Designing a minibinder against a bacterial DUF1905 domain-containing protein

Target sequence: MDAFEIKLKGKVWLYTGGKSSWHFVMLPKGKSRDLRNFFAGMERGFGSLPVEVTIGKTTWRTSIFPDSKEGAYLLPLKAAVRKSEKIEAGDNVSFLLKILV

Starting binder: MKTIEDKIFEYVDKTLKIIKKEKLTEEETEKIMKELEKKFKKYLEDFGSGIFYKKFRDVIDEIKENQ

The two are predicted to dock like this:
């Protein structure tokens, strides 16, 4: 079983819909295309890929989700991670992404 | 091994394909979204709800662009 692991940087943005908002990091479009091609046929629900993510001292498991409008994967940032690492919308974050397929 | 969240996302993805094929109105699509969100919210993490909303919004926009 080979691990696929990459270091990336991205800006945290706030997605708003109705009365709610969510935080995402958009993966670079080029890397997103590479991941889509490399992992074609291994996707989960919504075309997602399961991942383990490390930002600073925090490591957690989640999924990245393809966004057809941007042509990129979105990495959700749950509230617990944001609180632990003091992340806010507009911040630039560096993260280690391990694909768990 | 698929999680309960994965199964929910797959179900919703099939629903979105039907919505797009049938070209439902924004109102009809939002009603379906709210019903499914209410049904599945307890099984989804916070980010799952946001992804849910975004997928439905994207389909609404796509239908409008093809009119």
């Amino acid at each position: 079983m080979d691990a696929f692991e990459i270091k990336l940087k991205g800006k945290v943005w706030l997605y708003t819909g109705g009365k709610s908002s969510w935080h995402f990091v958009m993966l670079p479009k080029g890397k997103s295309r590479d991941l889509r091609n490399f992992f074609a046929g291994m996707e989960r629900g919504f075309g997602s890929l399961p991942v383990e993510v490390t930002i600073g001292k925090t490591t957690w498991r989640t999924s990245i989700f393809p966004d057809s409008k941007e042509g990129a994967y979105l990495l959700p940032l749950k509230a617990a991670v944001r609180k632990s690492e003091k992340i806010e919308a507009g911040d630039n974050v560096s993260f280690l992404l391990k694909i768990l397929v | 091994m698929k999680t309960i969240e994965d199964k929910i996302f797959e179900y919703v993805d099939k629903t979105l394909k039907i919505i797009k094929k049938e070209k439902l109105t924004e109102e009809e699509t939002e009603k379906i979204m709210k019903e499914l969100e209410k049904k599945f919210k307890k099984y989804l993490e916070d980010f799952g709800s946001g992804i849910f909303y975004k997928k439905f919004r994207d389909v609404i926009d796509e239908i409008k662009e093809n009119q």

All structures and changes in binding described here are computational predictions, not measurements.

1. The first mutation is D13L, in binder helix 1, where the aspartate rests against target F46. Predicted binding is much weaker, and the starting design remains the incumbent. The variant cannot be placed reliably on the target. Leucine might seem a natural partner for a phenyl ring, but the result suggests that this site needs the aspartate's polarity or compact shape.

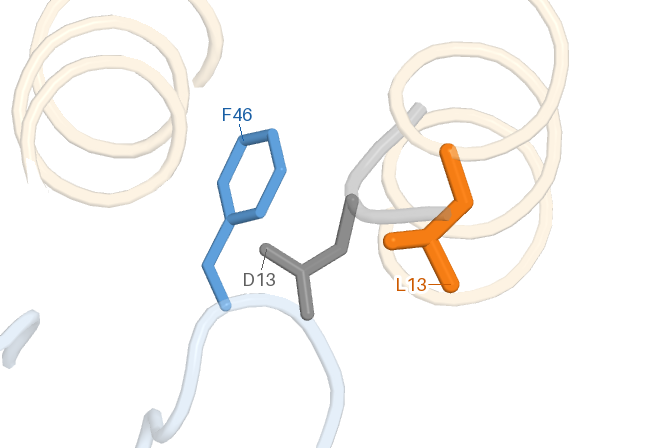
D13L beside target F46, with the variant overlaid on the earlier design's pose, the old side chain in gray, the new one in orange and the target in blue. In every panel, a dashed line is a polar contact in that particular model; the text goes by what most predictions agree on, which may be fewer bonds.

2. F47A trims a helix 3 phenylalanine that lies against target F65 and P76. Predicted binding is much stronger, and the variant becomes the incumbent. Alanine keeps the P76 contact, binder I51 also reaches P76, and binder S49 gains a hydrogen bond to target W22, although binder D61 loses its salt bridge to target K69. The bulky ring may have kept its neighbors from settling onto the target.

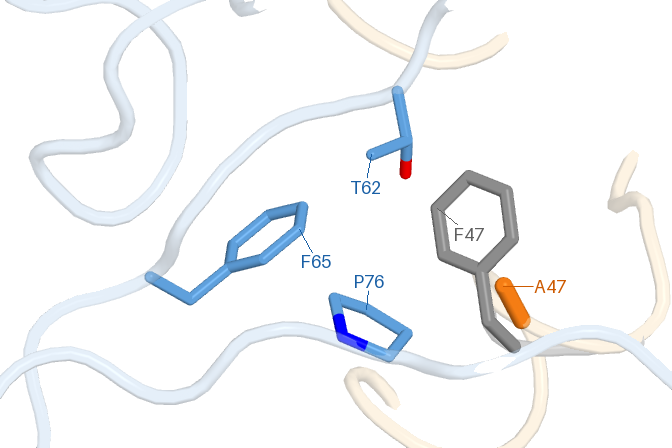
F47A with target T62, F65 and P76.

3. R57Y replaces a helix 3 arginine that only grazes target Y15. The variant is far inferior by the score and is dropped. Tyrosine lies against target G17 and G18, but binder S49, I51 and Y53 lose their respective interactions with target W22, P76 and Y15. Accommodating the ring probably shifts the helix away from more useful contacts.

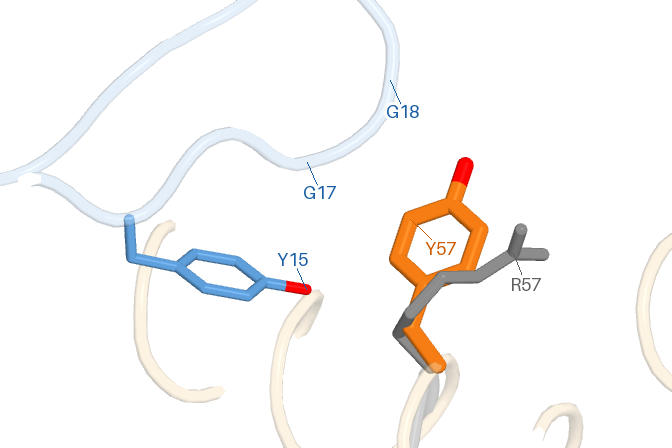
R57Y with target Y15, G17 and G18.

4. S49L puts leucine in place of the serine that hydrogen-bonds to target W22. Predicted binding is much weaker, so serine stays. No dependable bound arrangement emerges. A leucine side chain cannot form that bond, and it may also be too large for the space.

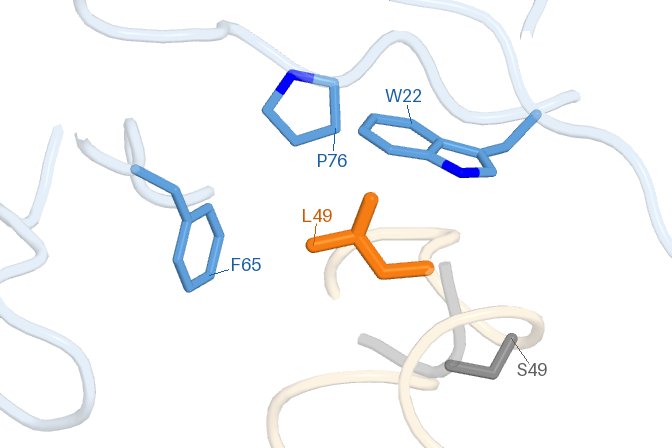
S49L with target W22, F65 and P76.

5. In helix 1, F9L changes a residue that touches target G45, F46 and F65. The result is inferior by the score, and the incumbent stands. Leucine touches the same residues, and the salt bridge from binder D61 to target K69 returns, so the contacts do not explain the loss. A flat ring may simply fit these aromatic partners better.

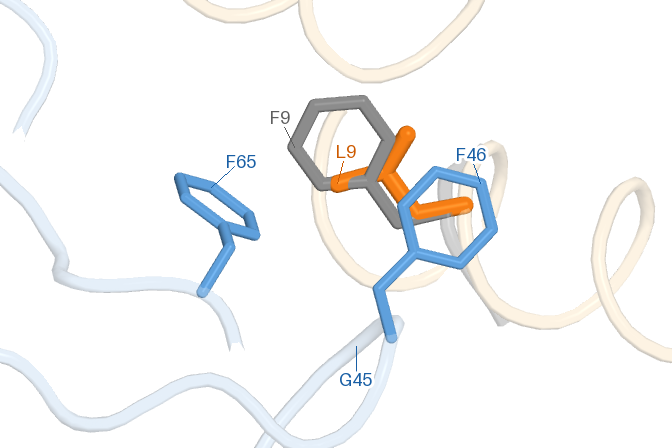
F9L with target G45, F46 and F65.

6. K14E reverses the charge of a helix 1 residue with no lasting contact to the target. Predicted binding weakens, and lysine is retained. Glutamate makes no lasting contact either, yet binder I51 leaves target P76 and binder K55 loses its hydrogen bond to the backbone of target P66. The effect is presumably indirect, perhaps through the binder's charge balance.

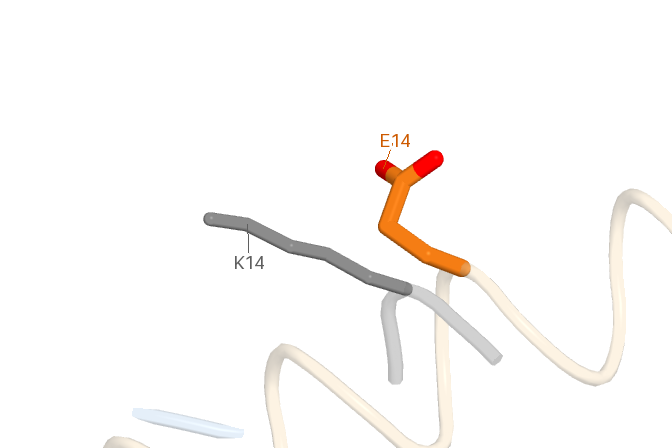
K14E, with no target residue near enough to be drawn.

7. E45D shortens an acidic residue in the loop before helix 3, where glutamate has no consistent target partner. The variant is superior by the score and takes over as incumbent. Aspartate itself only brushes target K78, but neighboring binder D46 now meets target K78 and A79 and hydrogen-bonds to the A79 backbone. A better-seated loop seems to outweigh losing the bond from binder S49 to target W22 and the contact of binder I51 with target P76.

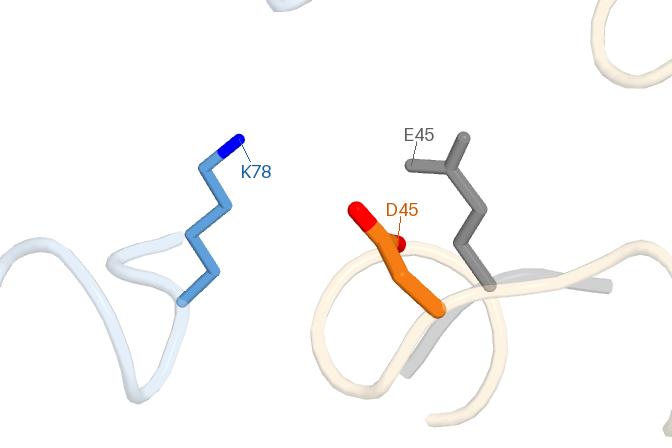
E45D with target K78.

8. This round tests V12L+L16Y+G48L. Binder V12 rests on target F46, L16 just reaches that ring, and G48 has no stable target contact. Predicted binding is stronger, and all three mutations are carried forward. Binder L12 and Y16 both press against F46, while L48 covers target F65 and P76. Binder A47 also reaches target L77, although binder I51 leaves F46 and binder D46 gives up a backbone hydrogen bond to target W22. The larger side chains plausibly bury more hydrophobic surface, but this round cannot assign the gain to any one of them.

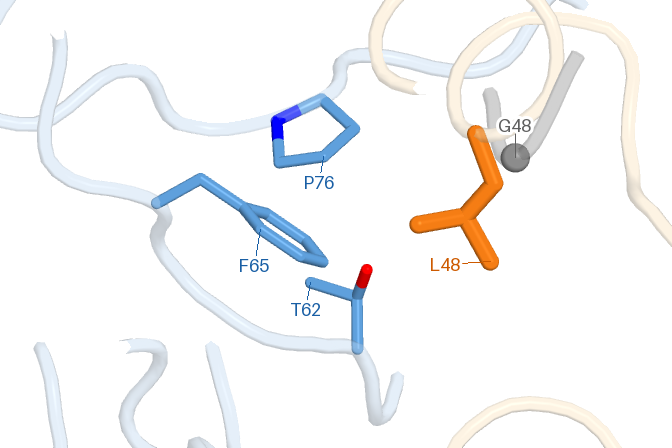
G48L with target T62, F65 and P76.

9. D13P alters an aspartate that now touches target G45 and F46 and hydrogen-bonds to the F46 backbone. The variant is far inferior by the score and is discarded. Proline has no sustained target contact, and binder L48 slips off target P76. New hydrogen bonds from binder E37 and K41 to target S20 do not compensate. Proline probably distorts helix 1, and like leucine in round 1 it lacks the carboxylate that can accept a hydrogen bond.

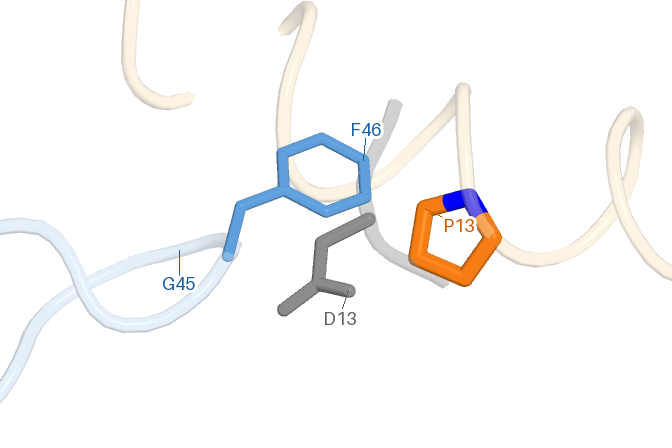
D13P with target G45 and F46.

10. L48S exchanges the leucine on target F65 and P76 for a small polar residue. Predicted binding is weaker, so leucine remains. Serine holds neither partner, and binder D45, A47 and I51 lose their packing against target K78, L77 and L74, respectively. This supports a hydrophobic contribution from L48, without showing what the other mutations of round 8 add.

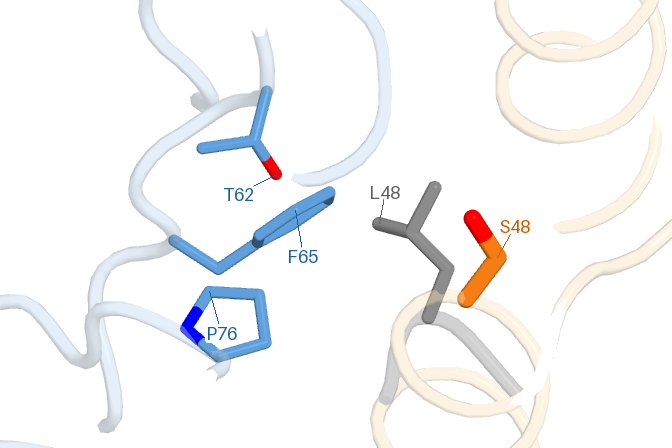
L48S with target T62, F65 and P76.

11. K54Y replaces a helix 3 lysine that lies along target W13, Y15 and L74 and forms a salt bridge with target D67. By the score it is inferior, and the incumbent is unchanged. Tyrosine keeps those neighbors and adds target F24, but offers D67 a hydrogen bond in place of the salt bridge. Lysine likely suits this site because it combines a nonpolar stem with a positive tip.

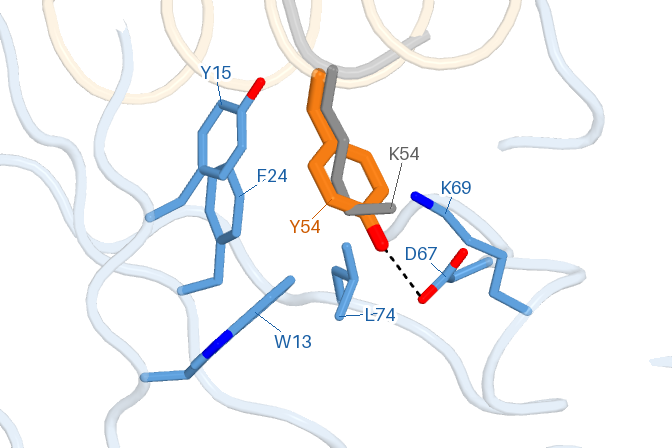
K54Y with target W13, Y15, F24, D67, K69 and L74.

12. Y53H puts a smaller ring where the binder's tyrosine spans target Y15, G17 and W22. Weaker predicted binding follows, and the mutation is set aside. Of those partners, histidine retains only W22. It appears too short to cover the whole patch.

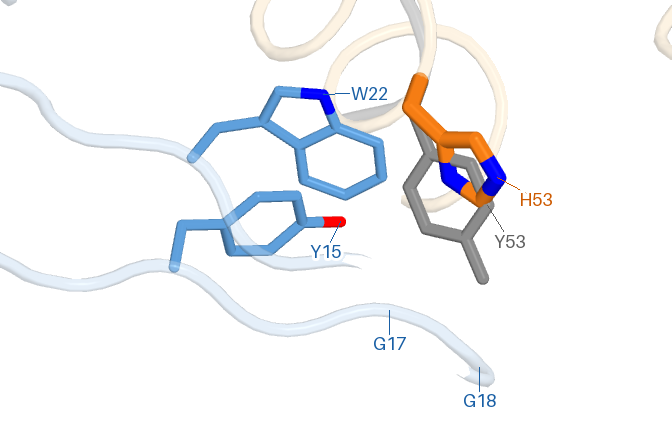
Y53H with target Y15, G17, G18 and W22.

13. D6E+D13Y+D46E changes three binder aspartates. D6 forms a salt bridge with target R44, and D13 engages target G45 and F46. D46 rests on target K78 and A79, bonds to the A79 backbone and pairs with target R82. Predicted binding is much weaker, and none of the mutations is kept. E6 scarcely contacts R44, Y13 stays in contact but loses the hydrogen bond to the F46 backbone, and E46 keeps its polar links but loses its packing. Short side chains may position these interactions better, though the individual costs cannot be separated.

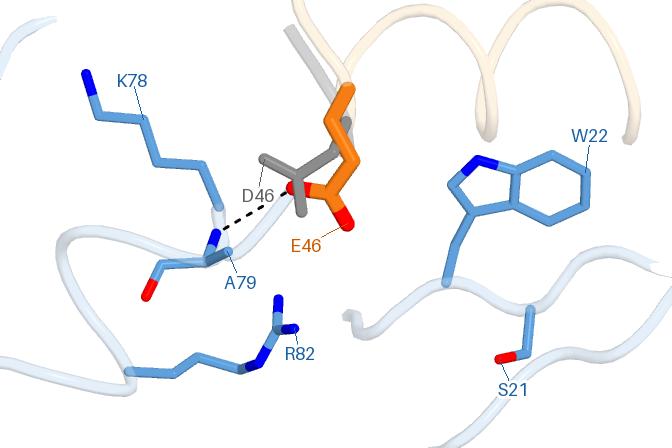
D46E with target S21, W22, K78, A79 and R82.

14. K55Q neutralizes a helix 3 lysine that touches target F46 and hydrogen-bonds to the backbone of target P66. The variant is inferior by the score, leaving the incumbent in place. Glutamine still touches F46 but misses the bond, and binder I51 and D58 lose packing against target L74 and K69, respectively. Lysine's longer reach and charge probably help it engage the backbone carbonyl.

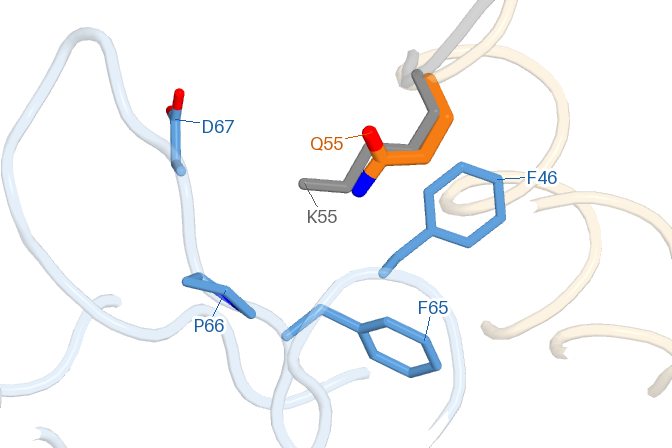
K55Q with target F46, F65, P66 and D67.

15. The next combination is E10S+D45Y+Y53F. Binder E10 skims target R44 and G45, binder D45 lies against target K78, and binder Y53 covers target Y15, G17 and W22. Predicted binding is much weaker, and the set is rejected. The variant has no reliable placement from which to read contacts. Losing acidic groups near R44 and K78 could matter, as could losing the hydroxyl at position 53, but no single cause is isolated.

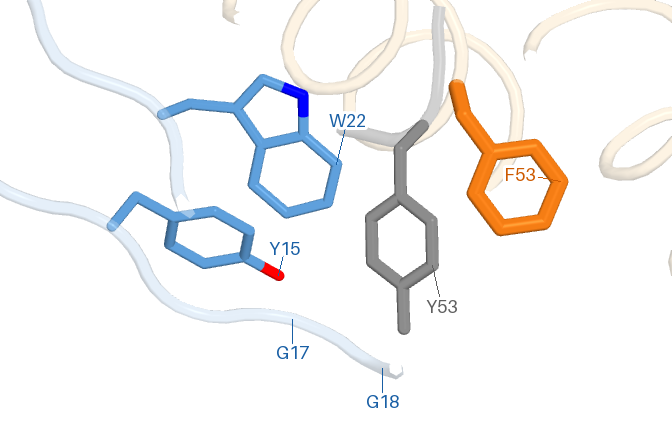
Y53F with target Y15, G17, G18 and W22.

16. G50Y adds a large side chain where a helix 3 glycine lightly contacts target Y15, W22 and F24. This is far inferior by the score, so glycine stays. Tyrosine packs against all three and target L74, but binder I51 loses F24 and L74, and binder L48 loses target P76. The ring likely acts as a wedge where glycine allows close approach.

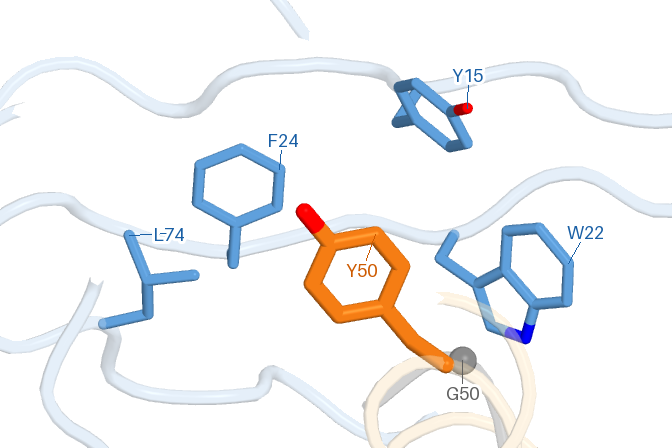
G50Y with target Y15, W22, F24 and L74.

17. F9I revisits the helix 1 phenylalanine, which now rests on target F46 and F65. Predicted binding is weaker, and the incumbent holds. Isoleucine touches target G45 and F46 but misses F65, and binder L48 leaves target P76. Together with round 5, this suggests that a branched aliphatic side chain cannot fully replace the ring.

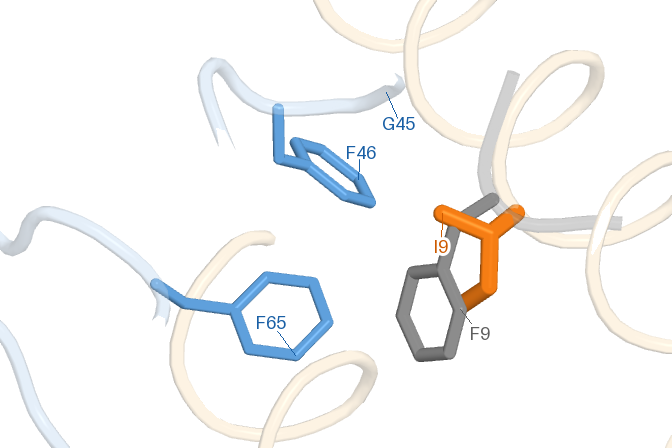
F9I with target G45, F46 and F65.

The best design overall is the incumbent from round 8, which carries V12L+L16Y+E45D+F47A+G48L. Its predicted binding is much stronger than that of the starting design, and its interface is modelled with confidence.

Final binder: MKTIEDKIFEYLDKTYKIIKKEKLTEEETEKIMKELEKKFKKYLDDALSGIFYKKFRDVIDEIKENQ

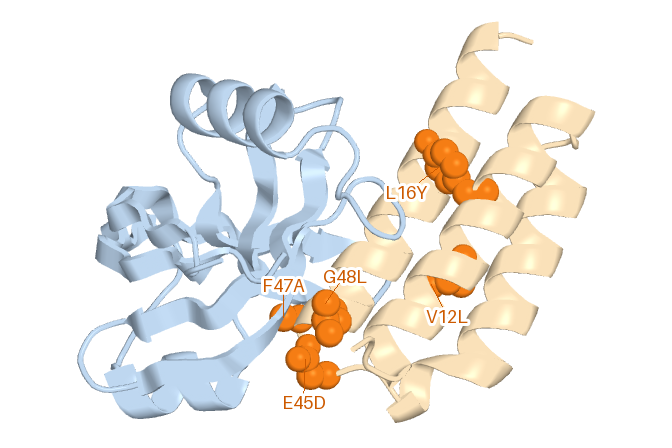
The final complex, with the target in pale blue, the binder in pale orange and the side chains that differ from the start as orange spheres.

The predictions favor a binder that covers the target's exposed hydrophobic surface with side chains of fitting size. In helix 1, aromatic F9 meets target F46 and F65, with L12 and Y16 also against F46. In helix 3, hydrophobic L48 and I51 cover target F65 and P76, I51 extends to target F24 and L74, and the large ring of Y53 spans target Y15, G17 and W22. Between them, small residues are favored at binder positions 47, 49 and 50.

Around this core, the favored polar residues match their partners in length and charge. Binder D6 pairs with target R44, binder D13 bonds to the target F46 backbone, and loop aspartates D45 and D46 face target K78, A79 and R82. Lysines at binder positions 54 and 55 engage target D67 and the P66 backbone, while binder D58 and D61 pair with target K69. The predictions argue against replacing binder D13, removing the charge at 54 or 55, reversing it at 14, shrinking 9, 48 or 53, adding bulk at 47, 49 or 50, and placing tyrosine at 57. Extra contacts at one position are a poor trade when they dislodge well-seated neighbors.